Shaping an antibody Fv against a HicB family antitoxin

The surface covered by this antibody consists of two helical stretches and the segments leading into them. One stretch mixes valines and a leucine with charged side chains. The other displays tryptophans, an arginine and a histidine, and follows a loop of threonines and acidic residues. The target is a type II toxin-antitoxin system HicB family antitoxin from Alphaproteobacteria.

Target sequence: MKVREYLSIPYLLEAQAVERDGRWTRRLRYPELGSVAAEHDDVEVALVELERARITEVMRRLRAGDPPPVPRRPLETTDQGWWARHLGLGALVEGQLDREGAELAGR

Starting design: VH: QVQLVQSGAEVKKPGASVKVSCKASGYIFTVLAINWVRQAPGQGLEWMGEIDLREGNTYYDEKFQGRVTMTRDTSISTAYMELSRLRSDDTAVYYCARINLLQGLSLAYWGQGTTVTVSS VL: DIQMTQSPSFLSASVGDRVTITCRASQSISNELAWYQQKPEKAPKRLIYKASSLQSGVPSRFSGSGSGTEFTLTISSLQPEDFATYYCQQSYSLPLTFGQGTKLEIK

Modelled complex:
């Protein structure tokens, strides 16, 4: 499975509204991907940070030789290279997207 | 509510440069990229490029490579598009725009447009 | 680059008519297709995202369909305020590209 395919796995998104100090925040998680979570009172900030955390954790696991779970088939979706660059993570994925995930182990 | 407010109309001579600003409000400015799109009189929409506002990385359409520079100033929540060596066919309305992340990657929010006229 | 071709470029119709505008992509873009309405001297307004999802506040007479390479925008009963130019746009990959537009005029 290629790196771009791992980045296209549709993990279940869990969302909660949480009250903190009289203000509402949004807590977002991908429970199938361990402790990947983000919290912010602006839902777009929380989503952006969650997506940055997802990409970072997927890449970390692939580099550790411990590939992330595949609970569902990867989606045919937006170019994950563009998405990672859009989120400021271009350097993390540059040159890696078309490699097999197993090739990243030991890097 | 997300708002993008652009700088006013500009009249320029061929060979000059123009710098259009786009001030964002109603969201955390650095979380999503700003896209620039232009439209010549009577013509369609043409994507020019985007700038990632967190790190300032830019991606330009080939047509504008070498003439366009996109920048931002995060302290005032403002993105900029500069087009150099202007020609008469650069006469257009220039828009800034961004996505709504909950609704995918098409352009949900648009500035009001900035008319740039290039004439001798 | 993914080319987007709209048909027709120009359309004359009467209030109450059913109108269909088509858009074809030069390669598969999955469902990453949006439709915009633009009135003179105004910014484009998104009507449809992800091929078929109706933007909040847009009347239900607008609908979108299609996937892959062929997409349609339908207005079920044309109203006076619907006379405008319509654009499709792909958001599958950079560069983002638009169809050439369909100008819809009153007959």
């Amino acid at each position: 499975m290629k790196v771009r395919e791992y980045l296209s796995i549709p993990y279940l998104l869990e969302a909660q509204a949480v009250e903190r100090d009289g203000r509402w925040t949004r807590r977002l998680r991908y429970p199938e991907l361990g402790s990947v979570a983000a919290e912010h009172d602006d839902v777009e900030v929380a989503l952006v940070e969650l997506e940055r955390a997802r990409i970072t954790e997927v890449m970390r696991r692939l580099r550790a030789g411990d590939p992330p779970p595949v609970p569902r088939r990867p989606l045919e979706t937006t170019d994950q290279g563009w998405w990672a660059r859009h989120l400021g993570l271009g350097a993390l994925v540059e040159g890696q997207l078309d490699r097999e995930g197993a090739e990243l182990a030991g890097r | 509510q997300v708002q993008l407010v652009q700088s006013g109309a500009e009249v320029k001579k061929p060979g000059a440069s123009v710098k259009v600003s786009c001030k964002a409000s109603g969201y955390i400015f650095t979380v999503l990229a700003i896209n620039w799109v232009r439209q010549a009189p009577g013509q369609g929409l043409e994507w020019m490029g985007e700038i990632d506002l967190r790190e300032g990385n830019t991606y330009y359409d080939e047509k504008f490579q070498g003439r366009v520079t996109m920048t931002r100033d995060t302290s005032i929540s403002t993105a900029y598009m500069e087009l150099s060596r202007l020609r008469s066919d650069d006469t257009a309305v220039y828009y800034c725009a961004r996505i709504n992340l909950l609704q995918g990657l098409s352009l949900a929010y648009w500035g009001q447009g900035t008319t740039v006229t290039v004439s001798s | 680059d993914i080319q987007m071709t709209q048909s027709p470029s120009f359309l004359s119709a009467s209030v109450g008519d059913r109108v269909t505008i088509t858009c074809r992509a030069s390669q598969s873009i999955s469902n990453e297709l949006a439709w915009y309405q633009q009135k003179p001297e105004k910014a484009p307004k998104r009507l449809i995202y992800k091929a078929s999802s109706l933007q909040s506040g847009v009347p239900s007479r607008f609908s979108g369909s299609g996937s892959g390479t062929e997409f349609t925008l339908t207005i079920s009963s044309l109203q006076p305020e619907d006379f405008a130019t319509y654009y499709c746009q792909q958001s599958y990959s950079l560069p983002l590209t638009f169809g050439q537009g369909t100008k819809l005029e009153i007959k």

All structures and all gains or losses in binding described here are computed, and none has been checked by experiment. Residues are numbered sequentially along each chain, without an antibody numbering scheme. Each candidate is made from, and compared with, the best design so far, called the parent.

Problem. What happens when heavy-chain Asp52→Arg is combined with light-chain Ser53→Asn and Tyr92→Phe?

Solution. The result is a predicted loss, so the parent stays. In the parent, heavy-chain Asp52 grazes target Arg85, His86 and Gly88, light-chain Ser53 has no lasting contact, and light-chain Tyr92 rests on target Thr77 and shares a backbone hydrogen bond with Asp79. The candidate cannot be placed reliably on the target. Repulsion between the new arginine and target Arg85 is plausible, but no single change can be blamed.

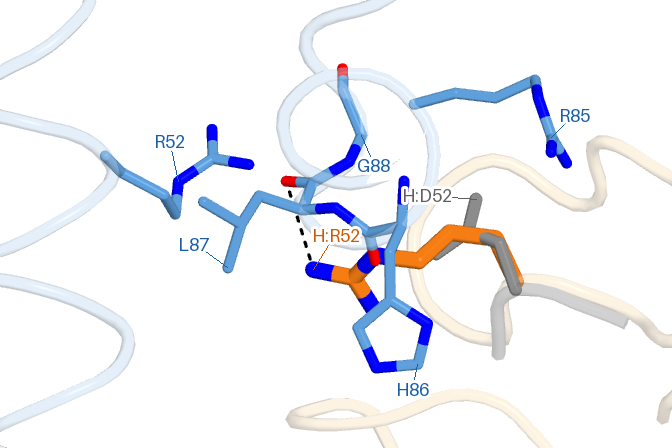
Heavy-chain Asp52→Arg near target Arg85, His86 and Gly88, with the old side chain gray, the new one orange and target residues blue. Only one of the repeated predictions is pictured each time, with dashes for its possible hydrogen bonds; a bond that most other predictions lack is treated as absent in the text.

Problem. How does heavy-chain Ile28→Tyr, in CDR-H1, fare?

Solution. Predicted binding is essentially unchanged, and the parent is kept. Isoleucine touches target Val45, while tyrosine also reaches His40 and Asp42, and heavy-chain Leu32 picks up target Glu44. The wider contact brings no clear advantage in this parent.

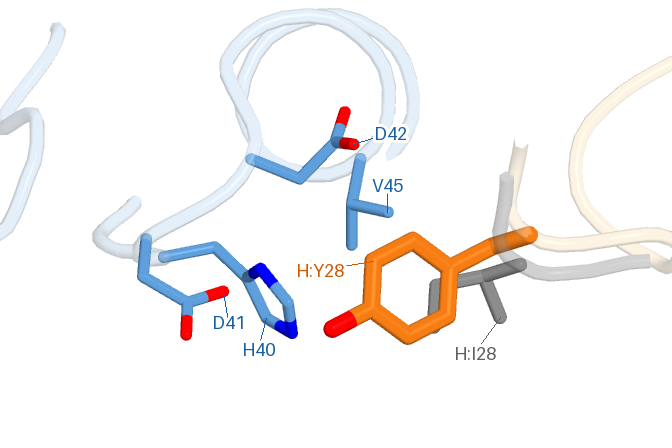
Heavy-chain Ile28→Tyr beside target His40, Asp42 and Val45.

Problem. What does heavy-chain Ile99→Arg do in CDR-H3?

Solution. It brings a large predicted loss and is dropped. Isoleucine only brushes target Glu44, Trp83 and His86, yet with arginine no dependable binding arrangement emerges. A long, charged side chain may be hard to accommodate so near the target's aromatic rings.

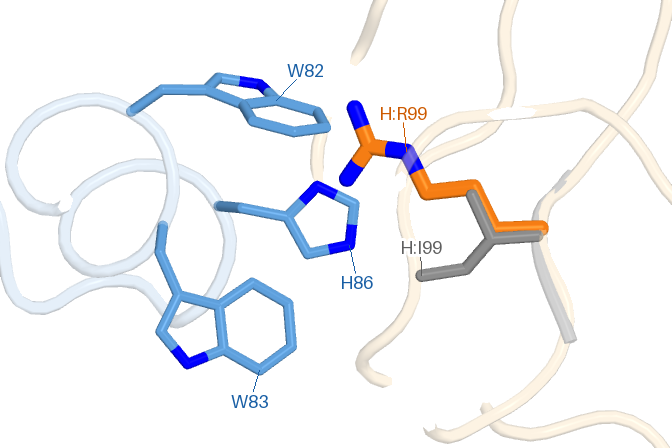
Heavy-chain Ile99→Arg, overlaid on the parent's pose, with target Trp82, Trp83 and His86.

Problem. What follows from heavy-chain Ala33→Asn together with light-chain Glu32→Gln and Leu94→Asp?

Solution. A predicted gain makes this candidate the new parent. Light-chain Asp94, in CDR-L3, keeps leucine's contact with target Trp82 and adds a salt bridge to Arg85. Heavy-chain Asn33 lies against target His86 as alanine does, while light-chain Gln32 gives up a hydrogen bond to target Thr78 and merely skims Thr77. The new charge pair is an attractive explanation, though this candidate cannot separate the three changes.

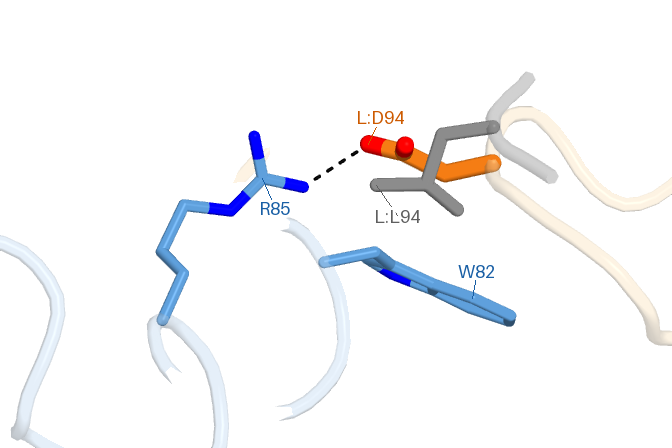
Light-chain Leu94→Asp with target Trp82 and Arg85.

Problem. How does the design respond to heavy-chain Arg54→Trp in CDR-H2?

Solution. There is a predicted loss, and arginine stays. Arginine forms a salt bridge with target Glu49, despite sitting near the target's positive Arg52. Tryptophan trades both for contact with target Val48, which suggests that the bridge is worth more than the new packing and the relief from repulsion.

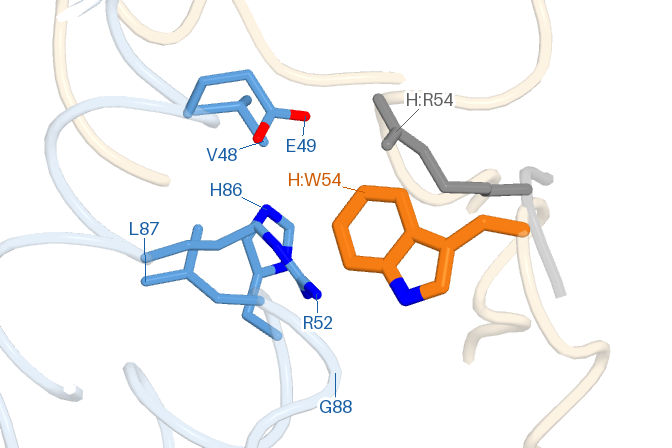
Heavy-chain Arg54→Trp near target Val48, Glu49 and Arg52.

Problem. What comes of heavy-chain Arg98→Lys and Leu101→Gly with light-chain Ser91→Trp?

Solution. The predicted loss is large, and none is kept. In the parent, heavy-chain Arg98 pairs with target Glu44, heavy-chain Leu101 nestles against target Leu47, Val48 and Trp83, and light-chain Ser91 lightly touches target Thr78 and Trp82. The candidate has no trustworthy modelled position. Glycine removes a hydrophobic side chain, lysine alters a charge pair's geometry and tryptophan adds bulk, so any of them could contribute.

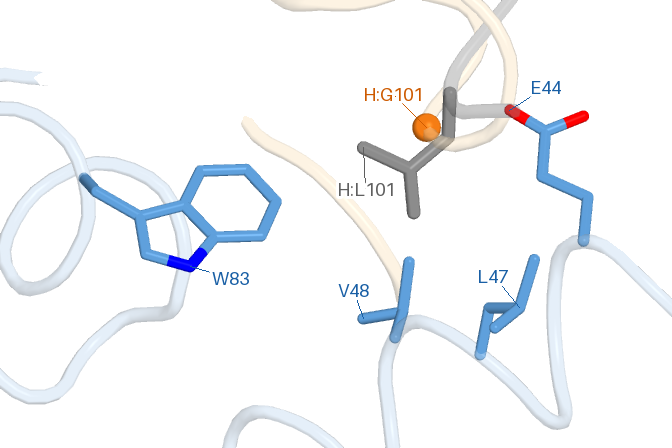
Heavy-chain Leu101→Gly with target Glu44, Leu47, Val48 and Trp83.

Problem. What is the effect of heavy-chain Leu101→Asn with light-chain Ser30→Ile and Tyr92→His?

Solution. Together they give a predicted loss and are set aside. Heavy-chain Asn101 hydrogen-bonds to target Glu44 and still meets Val48, but loses Leu47 and Trp83. Light-chain His92 retains the backbone bond to target Asp79 without tyrosine's broader hold on Thr77 through Asp79. Light-chain position 30 shifts from target Thr77 to Glu76. New contacts elsewhere, including a salt bridge from heavy-chain Glu50 to target Arg85, apparently fail to offset the lost packing.

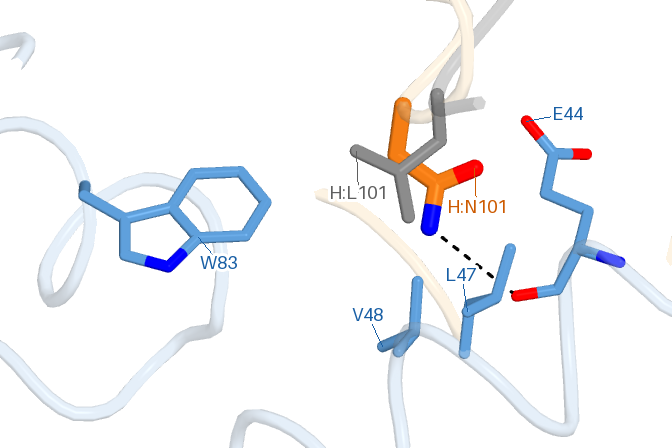
Heavy-chain Leu101→Asn among target Glu44, Leu47, Val48 and Trp83.

Problem. Where does light-chain Asp94→Tyr lead?

Solution. It leads to a large predicted loss, so aspartate remains. Tyrosine lies against target Trp82 and Arg85 but cannot form aspartate's salt bridge to that arginine. Because this change is made alone, it supports the idea that negative charge matters here.

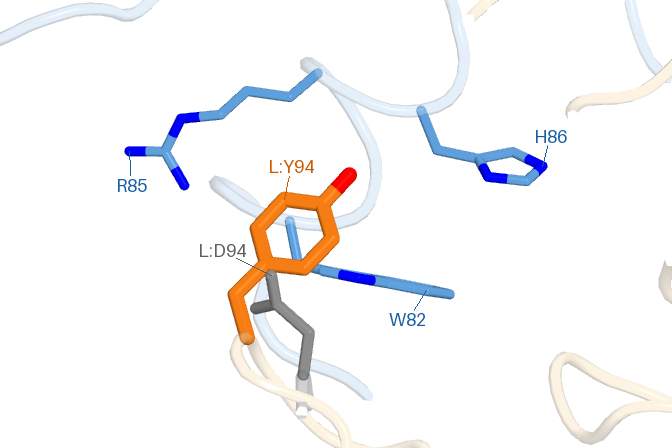
Light-chain Asp94→Tyr beside target Trp82, Arg85 and His86.

Problem. What does heavy-chain Ile28→Tyr do in the current parent?

Solution. This time it yields a predicted gain and is carried forward. Isoleucine now contacts target Asp42 and Val45, and the larger ring adds His40. That extra surface may help, but tyrosine reaches the same residues in the earlier, neutral candidate, so the contacts do not explain why the outcomes differ.

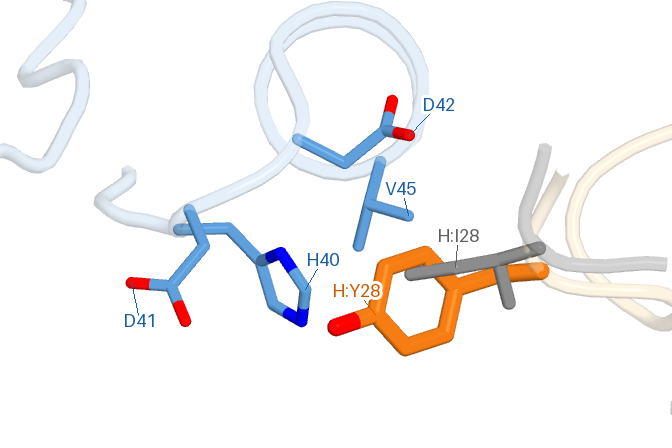
Heavy-chain Ile28→Tyr with target His40, Asp41, Asp42 and Val45.

Problem. How does heavy-chain Leu101→Arg turn out?

Solution. A large predicted loss leaves the parent in place. Leucine sits against target Leu47 and Trp83, with its backbone hydrogen-bonded to Glu44. The arginine candidate finds no convincing fit, probably because this hydrophobic patch is a costly place to bury a charge, even with acidic residues nearby.

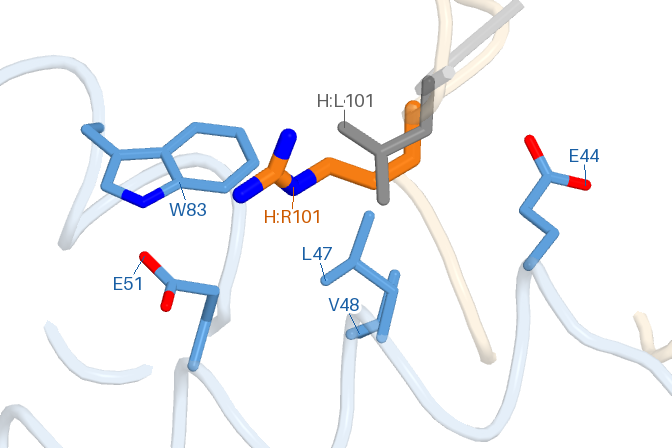
Heavy-chain Leu101→Arg near target Glu44, Leu47, Glu51 and Trp83.

Problem. What results from heavy-chain Arg98→Tyr at the base of CDR-H3?

Solution. The candidate shows a large predicted loss and is discarded. Arginine makes a salt bridge with target Glu44, which neutral tyrosine cannot reproduce. That is a likely cause, although the modelled complex is too uncertain to show what tyrosine does instead.

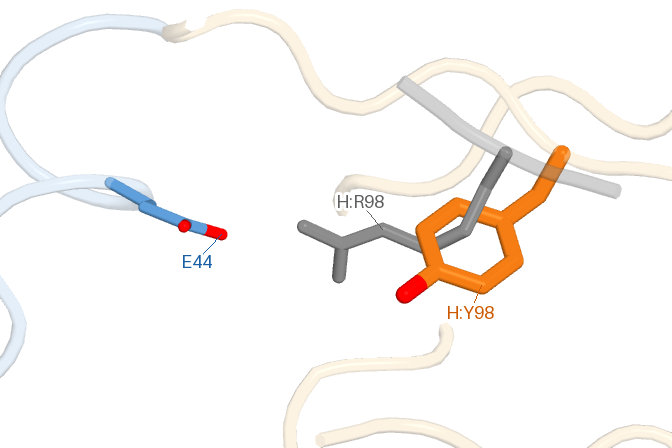
Heavy-chain Arg98→Tyr and target Glu44.

Problem. How does light-chain Ser91→Asn, in CDR-L3, compare with the parent?

Solution. It comes out as a predicted loss, and serine is retained. Serine just reaches target Thr78 and Trp82. Asparagine presses more closely on that tryptophan, and heavy-chain Glu50 gains a hydrogen bond to target His86. These contacts do not account for the result.

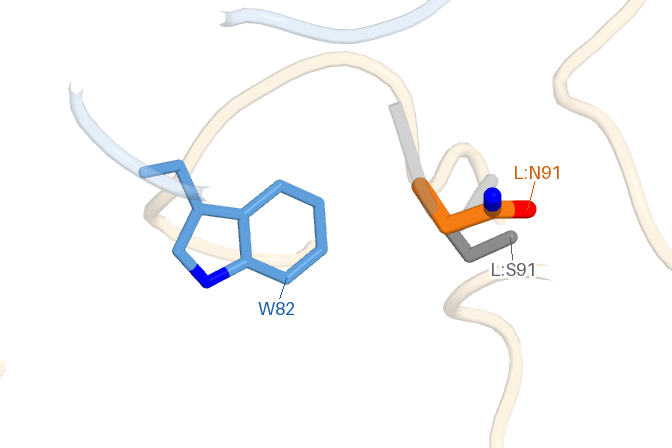
Light-chain Ser91→Asn next to target Trp82.

Problem. What happens with light-chain Tyr92→Asp?

Solution. The outcome is a large predicted loss, so tyrosine stays. Tyrosine lies along target Thr77, Thr78 and Asp79, and its backbone hydrogen-bonds to Thr78 and Asp79. Aspartate scarcely touches this loop. Other contacts rearrange: heavy-chain Glu50 gains a salt bridge to target Arg85, while heavy-chain Leu105 loses target Thr78. The loosened loop contact is the likely cost, perhaps compounded by repulsion from target Asp79.

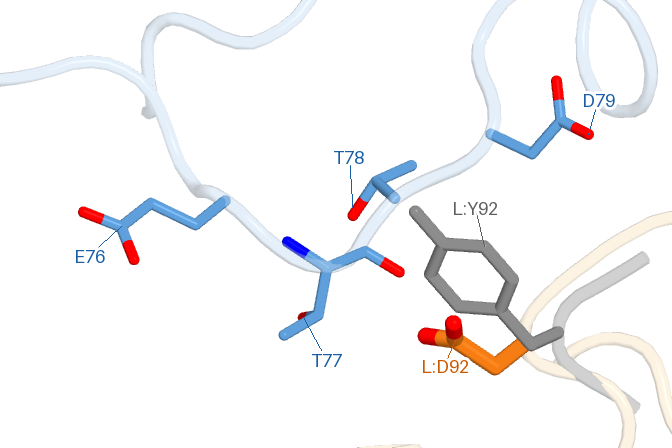
Light-chain Tyr92→Asp with target Glu76, Thr77, Thr78 and Asp79.

Problem. What about the uncharged counterpart, light-chain Tyr92→Asn?

Solution. This too is a large predicted loss and is not kept. Asparagine has only glancing contact with target Asp79 and Trp82, without tyrosine's packing or backbone bonds. Light-chain Gln32 gains a hydrogen bond to target Thr78, but light-chain Ser30 loses target Thr77. Charge repulsion alone therefore seems insufficient to explain this position's sensitivity.

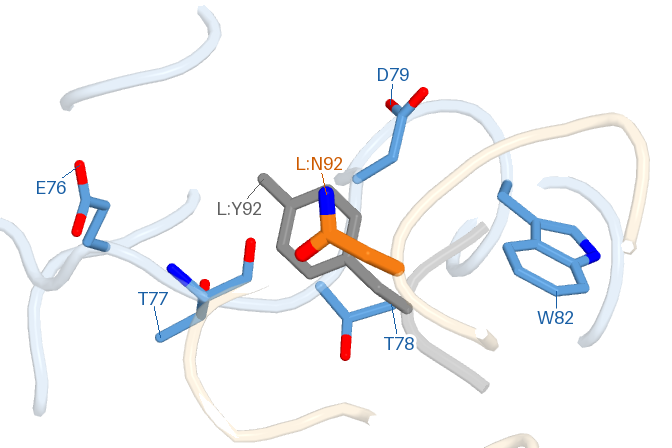
Light-chain Tyr92→Asn near target Thr77, Thr78, Asp79 and Trp82.

Problem. How does a longer amide, light-chain Tyr92→Gln, perform?

Solution. It gives a predicted loss, though a milder one, and the parent stands. Glutamine skims target Glu76 through Asp79, and heavy-chain Leu101 loses its backbone bond to target Glu44. Aspartate, asparagine and glutamine all forfeit tyrosine's backbone bonds, suggesting that a ring helps seat the main chain against the target loop.

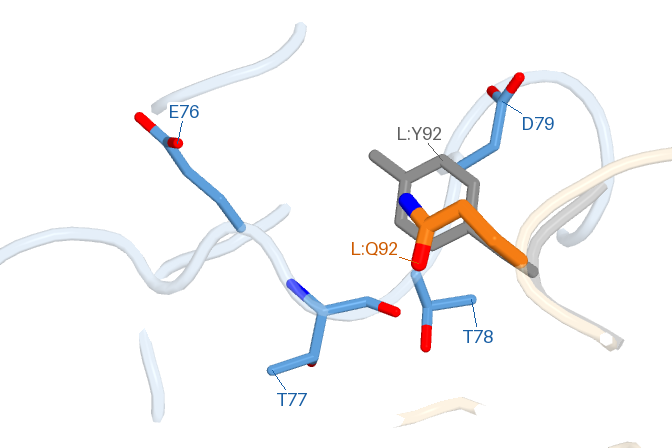
Light-chain Tyr92→Gln alongside target Glu76 through Asp79.

Problem. What is the effect of heavy-chain Glu55→Thr in CDR-H2?

Solution. The prediction is about level, so the parent is unchanged. Glutamate makes only marginal contact with target Gly88, and threonine has no consistent partner. In this parent there seems to be little at stake here.

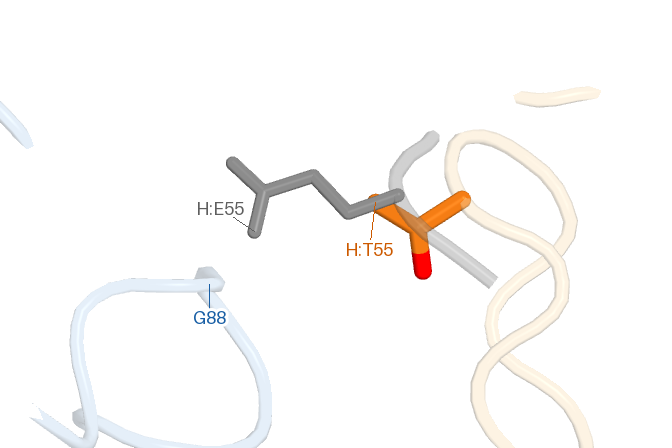
Heavy-chain Glu55→Thr and target Gly88.

Problem. What follows from heavy-chain Leu105→Val in CDR-H3?

Solution. A predicted loss follows, and leucine is kept. Both side chains contact target Thr78, Trp82 and Trp83, and valine adds His86. Packing also increases elsewhere, but hydrogen bonds disappear from heavy-chain Asn33, Glu50 and Leu101 to target His86, Trp82 and Glu44, respectively. The shorter, branched side chain may shift the interface enough to spoil their geometry.

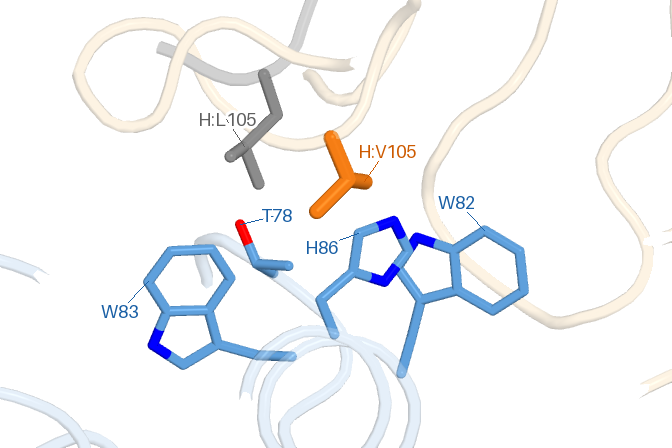
Heavy-chain Leu105→Val among target Thr78, Trp82, Trp83 and His86.

Problem. How does heavy-chain Asp52→Asn, in CDR-H2, fare?

Solution. It produces a predicted gain and is adopted. Aspartate hardly reaches target Gly88, whereas asparagine hydrogen-bonds to the backbone of target His86. Heavy-chain Asn33 and Glu50 also gain hydrogen bonds to that histidine, and heavy-chain Arg54 settles against target Arg52. An amide can donate a hydrogen bond where a carboxylate of similar size cannot, which plausibly organizes this polar network.

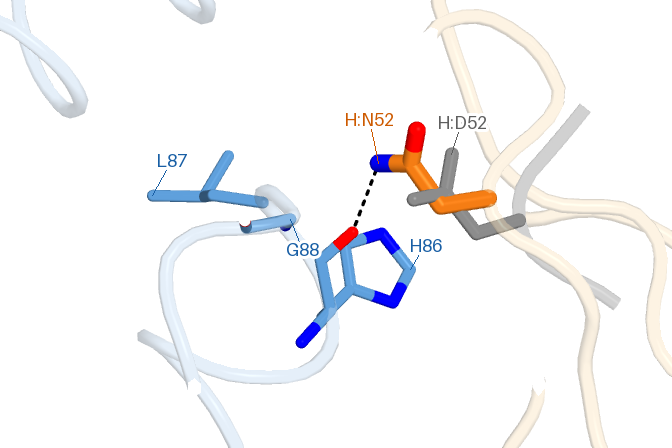
Heavy-chain Asp52→Asn beside target His86, Leu87 and Gly88.

That candidate is the best overall, with a large predicted gain over the start and a confidently modelled interface. It carries heavy-chain Ile28→Tyr, Ala33→Asn and Asp52→Asn, with light-chain Glu32→Gln and Leu94→Asp.

Final design: VH: QVQLVQSGAEVKKPGASVKVSCKASGYYFTVLNINWVRQAPGQGLEWMGEINLREGNTYYDEKFQGRVTMTRDTSISTAYMELSRLRSDDTAVYYCARINLLQGLSLAYWGQGTTVTVSS VL: DIQMTQSPSFLSASVGDRVTITCRASQSISNQLAWYQQKPEKAPKRLIYKASSLQSGVPSRFSGSGSGTEFTLTISSLQPEDFATYYCQQSYSDPLTFGQGTKLEIK

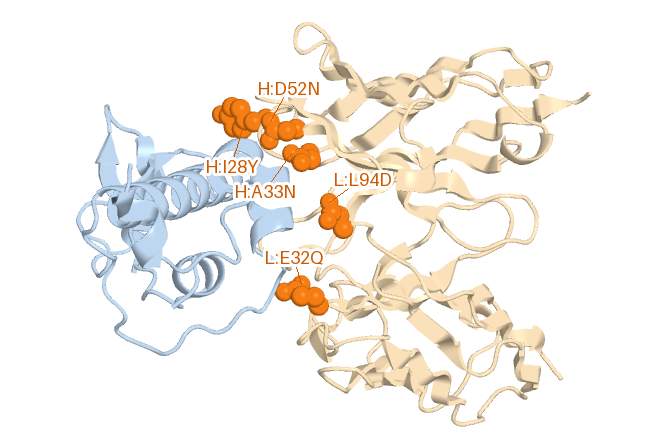
The whole final complex, with the target pale blue, the binder pale orange and side chains that differ from the start as orange spheres.

Against this target, the predictions favor a hydrophobic center bordered by matched charges. Leucines suit heavy-chain positions 101 and 105, which together cover target Leu47, Val48, Trp82 and Trp83. Around them, heavy-chain Arg98 and Arg54 pair with target Glu44 and Glu49, and light-chain Asp94 pairs with target Arg85.

They also favor tyrosine at light-chain position 92, along the target's threonine loop, and, in the later parent, at heavy-chain position 28, beside target His40. Target His86 is best met by hydrogen-bonding side chains, notably heavy-chain Asn52 alongside Asn33 and Glu50.

The predictions disfavor arginine at heavy-chain positions 99 and 101, aromatic rings in place of salt bridges, smaller polar residues at light-chain position 92, valine at heavy-chain position 105 and asparagine at light-chain position 91. Added contact alone is a poor guide to predicted binding, especially when it displaces existing hydrogen bonds or charge pairs.